Student: What is the target, and where is the site?

Tutor: It is NikR, a nickel-responsive transcriptional regulator from Methanobacterium spitsbergense, possibly just one domain of it. The site is mostly helical, with an adjoining loop and strand.

Student: The target sequence is: MSLPTKLLNKFDNMLGDRRYRSRSNGVQDAMKNYIEQYESINEIKGEEVGTIFILYDHHSRVLENIICIQNEYHMYINSVMHTHVTDNQSLEVIIVKGDIKYITNISDKLMGLNGVEEVKLTTILIDSK

The starting binder, a nanobody, is: EVQLVESGGGLVQPGGSLRLSCTASGMTSDNYLIGWYRQAPGNQRELAATITSSGIIYYADSVKGRFTISRDKNTVYLQMNSLKPEDTAVYYCHLLIYEDGDPKIEYWGQGTQVTVSS

The predicted pose of the binder on its target:
């Protein structure tokens, strides 16, 4: 597995801080936690409200793909904000509401787009009881 | 077969207003974006505003608060207020049709000149 050096360095520093015995052990735990989070989301009941932060290269035509995904999932999108952040990057913030399964589908599709640099999904469960 | 018919454009003084329209005929998809790109001399074509079939709207930062996009069935309108010389460009109607994970099919209008000059 080949990974960017800057990412590996940051990861190794975190492993030291958290007292992991090896990089292999740390990677294994990170993968397990990521999979468990995915599985836990699929078991949660009720509606969620959240934000999807999308950092993308605005010199790319990826914005059109982002908008297409938003149109496909329009019933879960409450509002959209768009702004330039740097000379090469723009930020879009999407307020989403609905079943977490579909909200995570939006986030997953966005992460797969060429030209999207980062996607962060944060949600709050609205407990109906 | 999809055809785009544009109208509007012209010469206007700074601070003036213009309204562009574009009618898309022959569309069979319910999943699309329609809107306006613009290209000033020597520059790349850039998105000015677009609206989806479900009503989601995007504006470029350079036109926010001055331009308003709206759609009535298969006709899209761009109301351009408080026009500046920097808005001088050829404005192209752009239709993007997106189907179930398939590559996008896009159509462009012939372009309409907007000139903002005193």
């Amino acid at each position: 597995m080949s990974l960017p050096t800057k990412l590996l360095n940051k990861f190794d520093n975190m492993l030291g801080d958290r007292r992991y015995r090896s990089r292999s052990n740390g990677v294994q735990d990170a993968m397990k936690n990521y999979i468990e989070q995915y599985e836990s989301i699929n078991e949660i009941k009720g509606e969620e409200v959240g934000t999807i932060f999308i950092l993308y290269d605005h010199h790319s035509r990826v914005l059109e793909n982002i908008i297409c995904i938003q149109n496909e999932y329009h019933m879960y999108i409450n509002s959209v904000m768009h702004t330039h952040v740097t000379d090469n990057q723009s930020l879009e913030v999407i307020i989403v509401k609905g079943d977490i399964k579909y909200i995570t589908n939006i986030s997953d599709k966005l992460m797969g787009l060429n030209g999207v640099e980062e996607v962060k999904l944060t949600t709050i469960l609205i407990d109906s009881k | 077969e999809v055809q785009l018919v544009e109208s509007g454009g012209g010469l206007v003084q700074p601070g003036g207003s213009l309204r562009l329209s574009c009618t898309a005929s022959g569309m069979t998809s319910d999943n699309y974006l329609i809107g306006w790109y613009r290209q000033a001399p020597g520059n790349q074509r850039e998105l000015a505003a677009t609206i989806t079939s479900s009503g989601i709207i995007y504006y470029a930062d350079s036109v926010k608060g001055r331009f308003t996009i709206s759609r009535d069935k298969n006709t899209v309108y761009l109301q351009m207020n408080s026009l500046k010389p920097e808005d001088t460009a050829v404005y192209y109607c752009h239709l993007l049709i997106y189907e179930d994970g398939d590559p996008k099919i896009e159509y462009w209008g012939q372009g309409t000149q907007v000139t903002v000059s005193s």

Tutor: Numbering runs sequentially along each chain, with no antibody scheme. The site spans target R61 to H74 on the helical side, I77 in the loop and H82 to H84 in the strand. All structures and binding outcomes here are computed, not measured. Each trial is compared with the baseline, the best design so far.

Student: Would Y58T with K104D make the binder better?

Tutor: Probably not; it looks far worse, with no reliable pose. Binder Y58, in CDR2, lies against target L63, I67 and H82, while K104 in CDR3 has no steady partner. Threonine may be too small for that patch, but the substitutions are not separated.

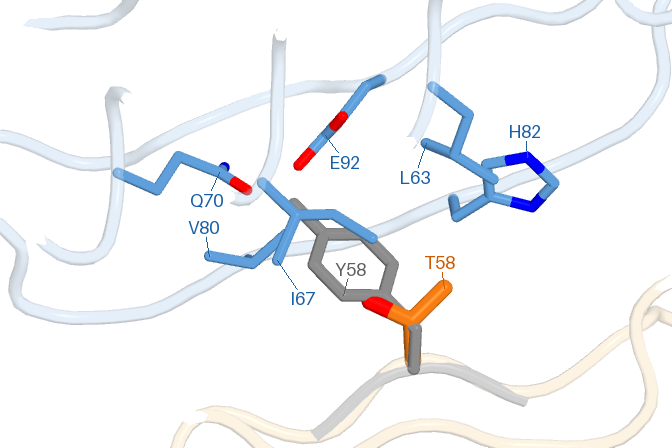
Y58T, overlaid on the baseline pose near target L63, I67 and H82, with the old side chain gray, the new orange and target residues blue. The close-ups each come from a single predicted structure, whose polar contacts are dashed; the text goes by what most predictions agree on, which may be fewer bonds.

Student: What would you expect from L33R?

Tutor: Expect much weaker binding, likely. Binder L33, in CDR1, rests on target I67 and C68, and with arginine the model finds no convincing placement. A long, charged side chain probably suits that nonpolar spot poorly.

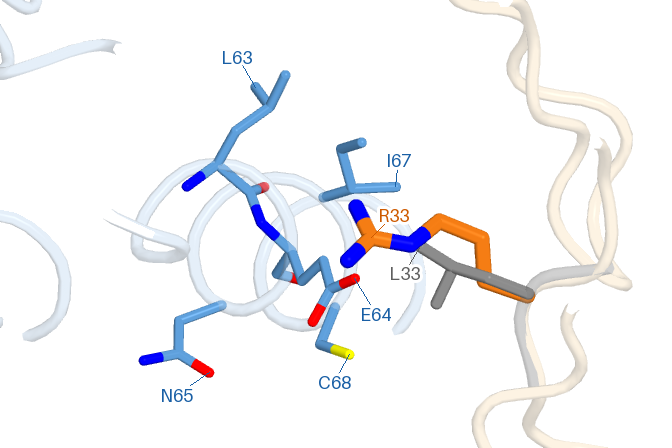
L33R, overlaid on the baseline pose near target I67 and C68.

Student: Estimate whether T52E with L96H improves, impairs or maintains binding.

Tutor: It likely impairs it severely. Binder T52, in CDR2, hydrogen-bonds to target N71, and L96, in CDR3, leans on target E64. The variant has no dependable pose. Either a bulkier, charged glutamate or a polar ring replacing leucine could be responsible.

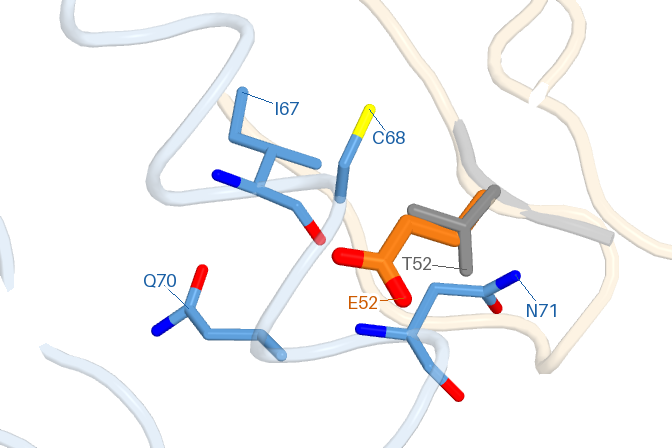
T52E, overlaid on the baseline pose near target Q70 and N71.

Student: Tell me what D102E with K104R does to affinity.

Tutor: It leaves predicted affinity about unchanged. Both CDR3 substitutions preserve charge, and neither position holds a steady target contact before or after. The baseline stays.

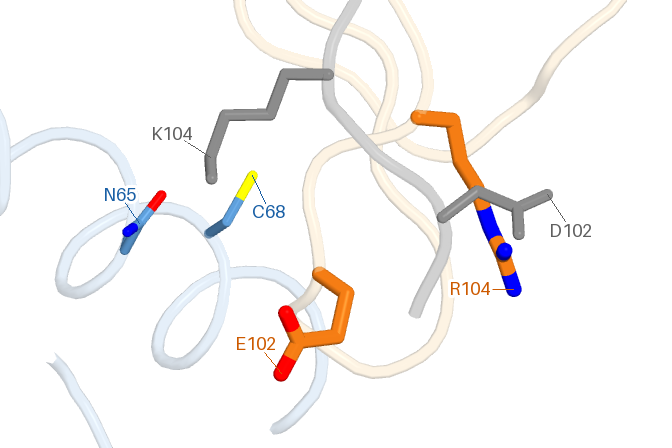
D102E and K104R, with target N65 and C68.

Student: Is Y59F with K104R likely to strengthen binding?

Tutor: No, probably neutral. Binder position 59, in CDR2, has no steady contact either way. This time R104 forms a salt bridge with target E64 and a hydrogen bond to N65. Those are absent in the previous trial, so they may be unreliable. Neither substitution is kept.

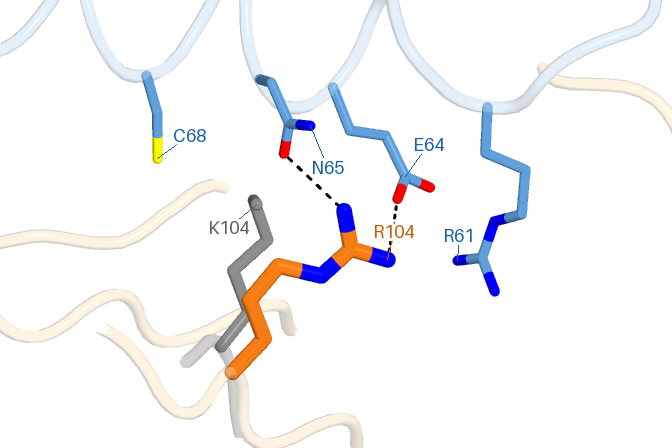
K104R, with target E64 and N65.

Student: Predict the direction in which S53T with Y98F shifts affinity.

Tutor: Upward; affinity likely rises, and this becomes the baseline. In CDR2, binder S53 hydrogen-bonds to target N71, whereas T53 only grazes it. In CDR3, F98 sits against target C68 as tyrosine did. Dropping the hydroxyl may suit that nonpolar contact, but the contacts don't explain the gain, and neither substitution can take sole credit.

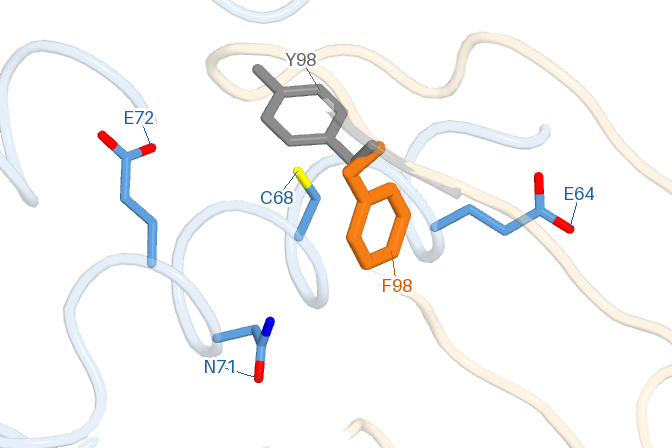
Y98F, with target C68 and N71.

Student: Would T52S with I56N make the binder better?

Tutor: Probably not; it looks much worse, and the pose becomes uncertain. Binder T52 both touches and hydrogen-bonds to target N71, while I56, also in CDR2, covers Q70 and H74. Both substitutions remove nonpolar surface, which may be the cost.

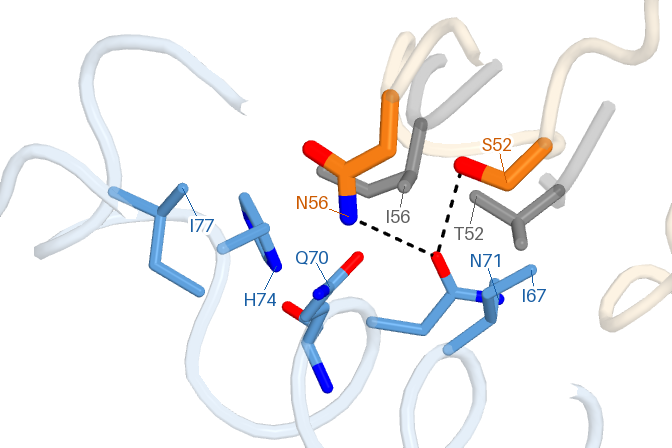
T52S and I56N, with target Q70, N71 and H74.

Student: What would you expect from Y58R?

Tutor: Expect far weaker binding, likely. Binder R58 still reaches target L63 and H82 and adds a hydrogen bond to H82, but loses I67. A flexible, charged chain seems a poor replacement for the broad aromatic ring.

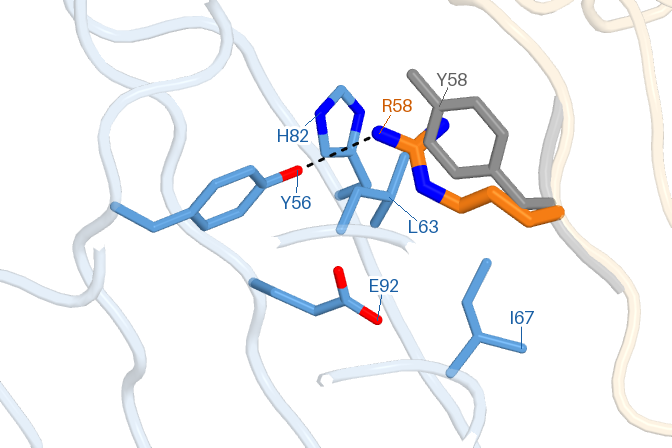
Y58R, with target L63, I67 and H82.

Student: Estimate whether S54N improves, impairs or maintains binding.

Tutor: It likely improves it, so N54 joins the baseline. Binder S54, in CDR2, already hydrogen-bonds to target N71 through backbone and side chain, and touches H74. Asparagine keeps all that, adds a bond to the backbone of N71 and nestles against that residue. Its longer amide, both donor and acceptor, plausibly fits better.

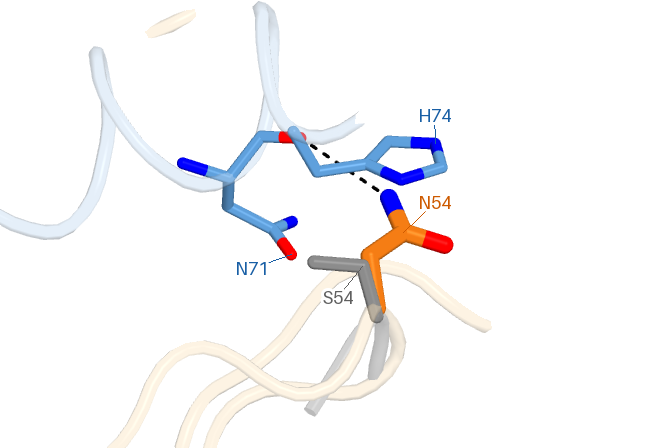
S54N, with target N71 and H74.

Student: Tell me what T53Y does to affinity.

Tutor: It lowers predicted affinity sharply. Where binder T53 only brushes target N71, Y53 bonds to it through the backbone and leans on H74. Binder I56 and Y58 gain contacts too, but T52 and N54 lose hydrogen bonds to N71. The large ring probably disturbs its neighbours' arrangement.

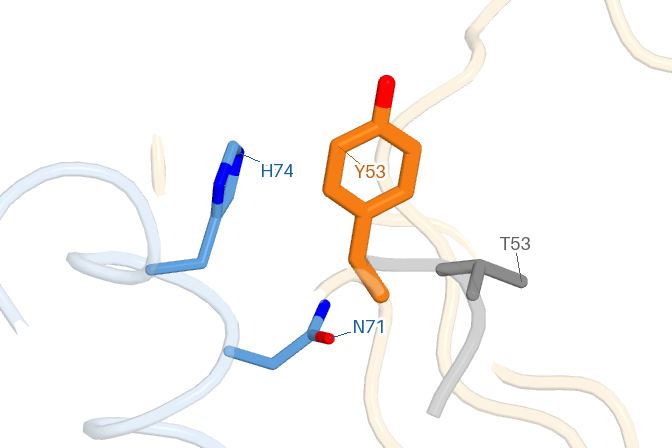
T53Y, with target N71 and H74.

Student: Is I56N with G101L likely to strengthen binding?

Tutor: No, it probably weakens it greatly, leaving no trustworthy pose. Binder I56 now lies across target Q70, N71, H74 and I77, while G101 in CDR3 skims C68. Both trials containing I56N fare badly, which casts suspicion on it, though replacing a flexible glycine could also hurt.

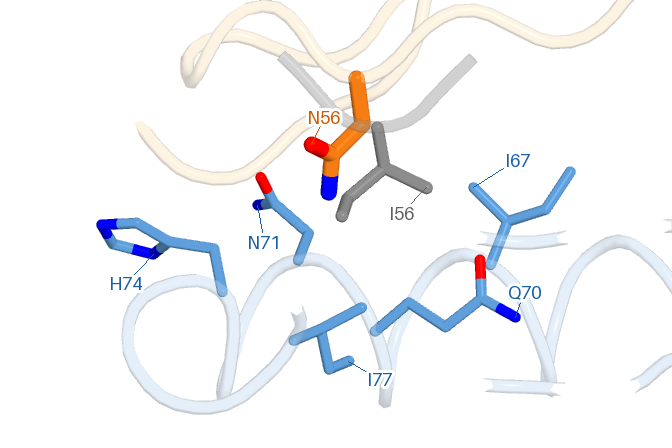
I56N, with target Q70, N71, H74 and I77.

Student: Predict the direction in which L33F shifts affinity.

Tutor: Downward; affinity likely drops steeply. Binder L33 touches target I67, but F33 meets E64 instead. Binder Y58 picks up I67, while P103 in CDR3 loses target E64 and C68. The ring may be too bulky to take leucine's place.

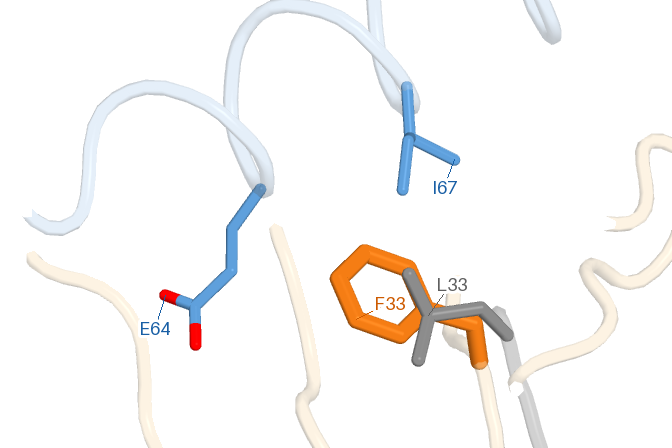
L33F, with target E64 and I67.

Student: Would N54S with P103N make the binder better?

Tutor: Probably not; it looks far worse. Serine at binder 54 gives up the bond to the backbone of target N71, although T53 gains a bond to that residue. Binder P103 lies against target E64, N65 and C68, whereas N103 has no steady contact. Undoing S54N presumably costs something, and losing proline's rigid ring may add to it.

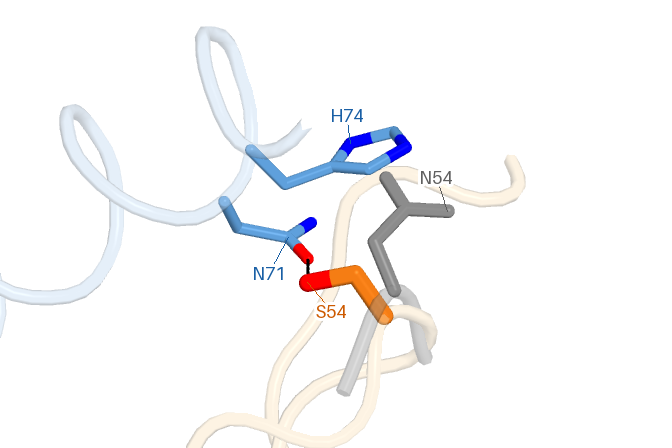
N54S, with target N71 and H74.

Student: What would you expect from L33V?

Tutor: Expect much weaker binding, likely. The shorter valine hardly reaches target I67, and the pose shifts. Binder Y58 gains I67, but L96 and P103 leave target E64, and framework K64 loses its bond to the backbone of target H82. Alongside arginine and phenylalanine, this suggests that leucine's size and shape matter as well as its nonpolar character.

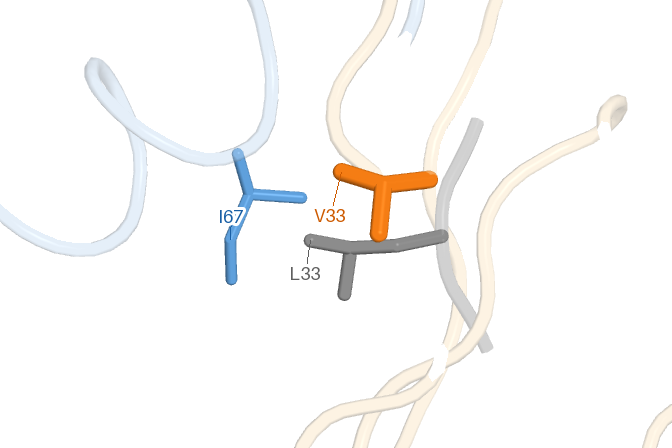
L33V, with target I67.

Student: Estimate whether Y58N improves, impairs or maintains binding.

Tutor: It likely impairs it severely. Binder Y58 rests against target L63 and H82, and with asparagine no credible pose emerges. As with the other replacements here, losing the aromatic surface is a plausible cause.

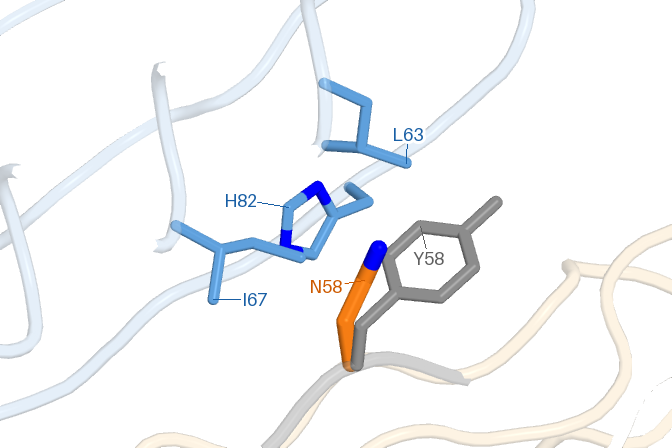
Y58N, overlaid on the baseline pose near target L63, I67 and H82.

Student: Tell me what I56L does to affinity.

Tutor: It lowers predicted affinity greatly. Binder I56 touches target Q70, N71, H74 and I77; leucine retains only Q70. Binder Y58 gains target I67, but binder K64 loses its bond to target H82, and P103 leaves target E64. With size unchanged, isoleucine's branching near the backbone is probably what fits.

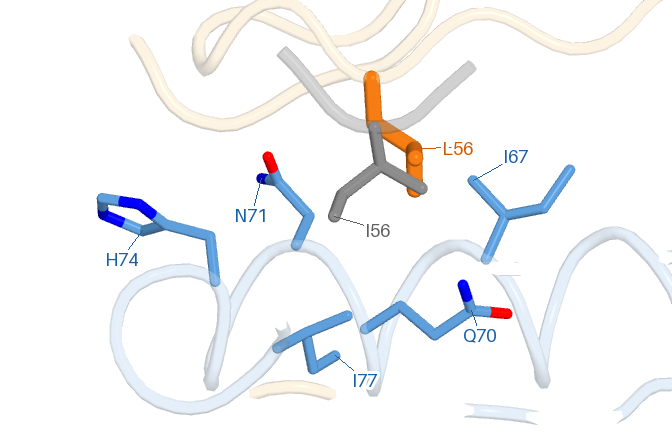
I56L, with target Q70, N71, H74 and I77.

Student: Which design comes out best overall?

Tutor: The one carrying S53T, S54N and Y98F. It is predicted to bind far better than the start, with moderate confidence in the modelled interface.

Its sequence is: EVQLVESGGGLVQPGGSLRLSCTASGMTSDNYLIGWYRQAPGNQRELAATITTNGIIYYADSVKGRFTISRDKNTVYLQMNSLKPEDTAVYYCHLLIFEDGDPKIEYWGQGTQVTVSS

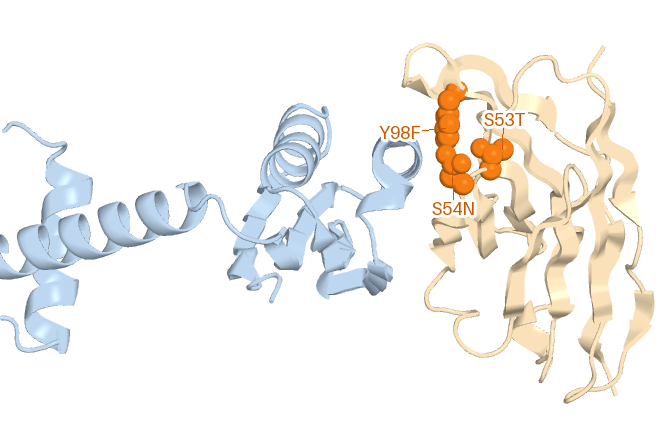
The final complex, target pale blue and binder pale orange, with the side chains changed from the start as orange spheres.

Student: So what does this target want from a binder?

Tutor: The predictions favor compact polar side chains around target N71, where binder N31, T52 and especially N54 make hydrogen bonds. Around these they favor closely fitted packing: binder leucine 33 on target I67, isoleucine 56 across Q70, H74 and I77, and tyrosine 58 on L63 and H82. Binder F98 and P103 cover target C68, and L96 meets E64, though these positions are only changed in pairs, as is T53.

The model also has binder Y37 bonding to target E64, binder D61 and K64 to the backbone of target H84 and H82 respectively, and binder E106 pairing with target R61 despite the nearby like charge of E64. None of those is varied.

The predictions argue against charged or small polar residues at binder 58, a bulky ring at 53, and even conservative swaps at 33 and 56. Conservative changes at 59, 102 and 104 appear to offer little, and a new contact is no sign of progress when the established ones around it are lost.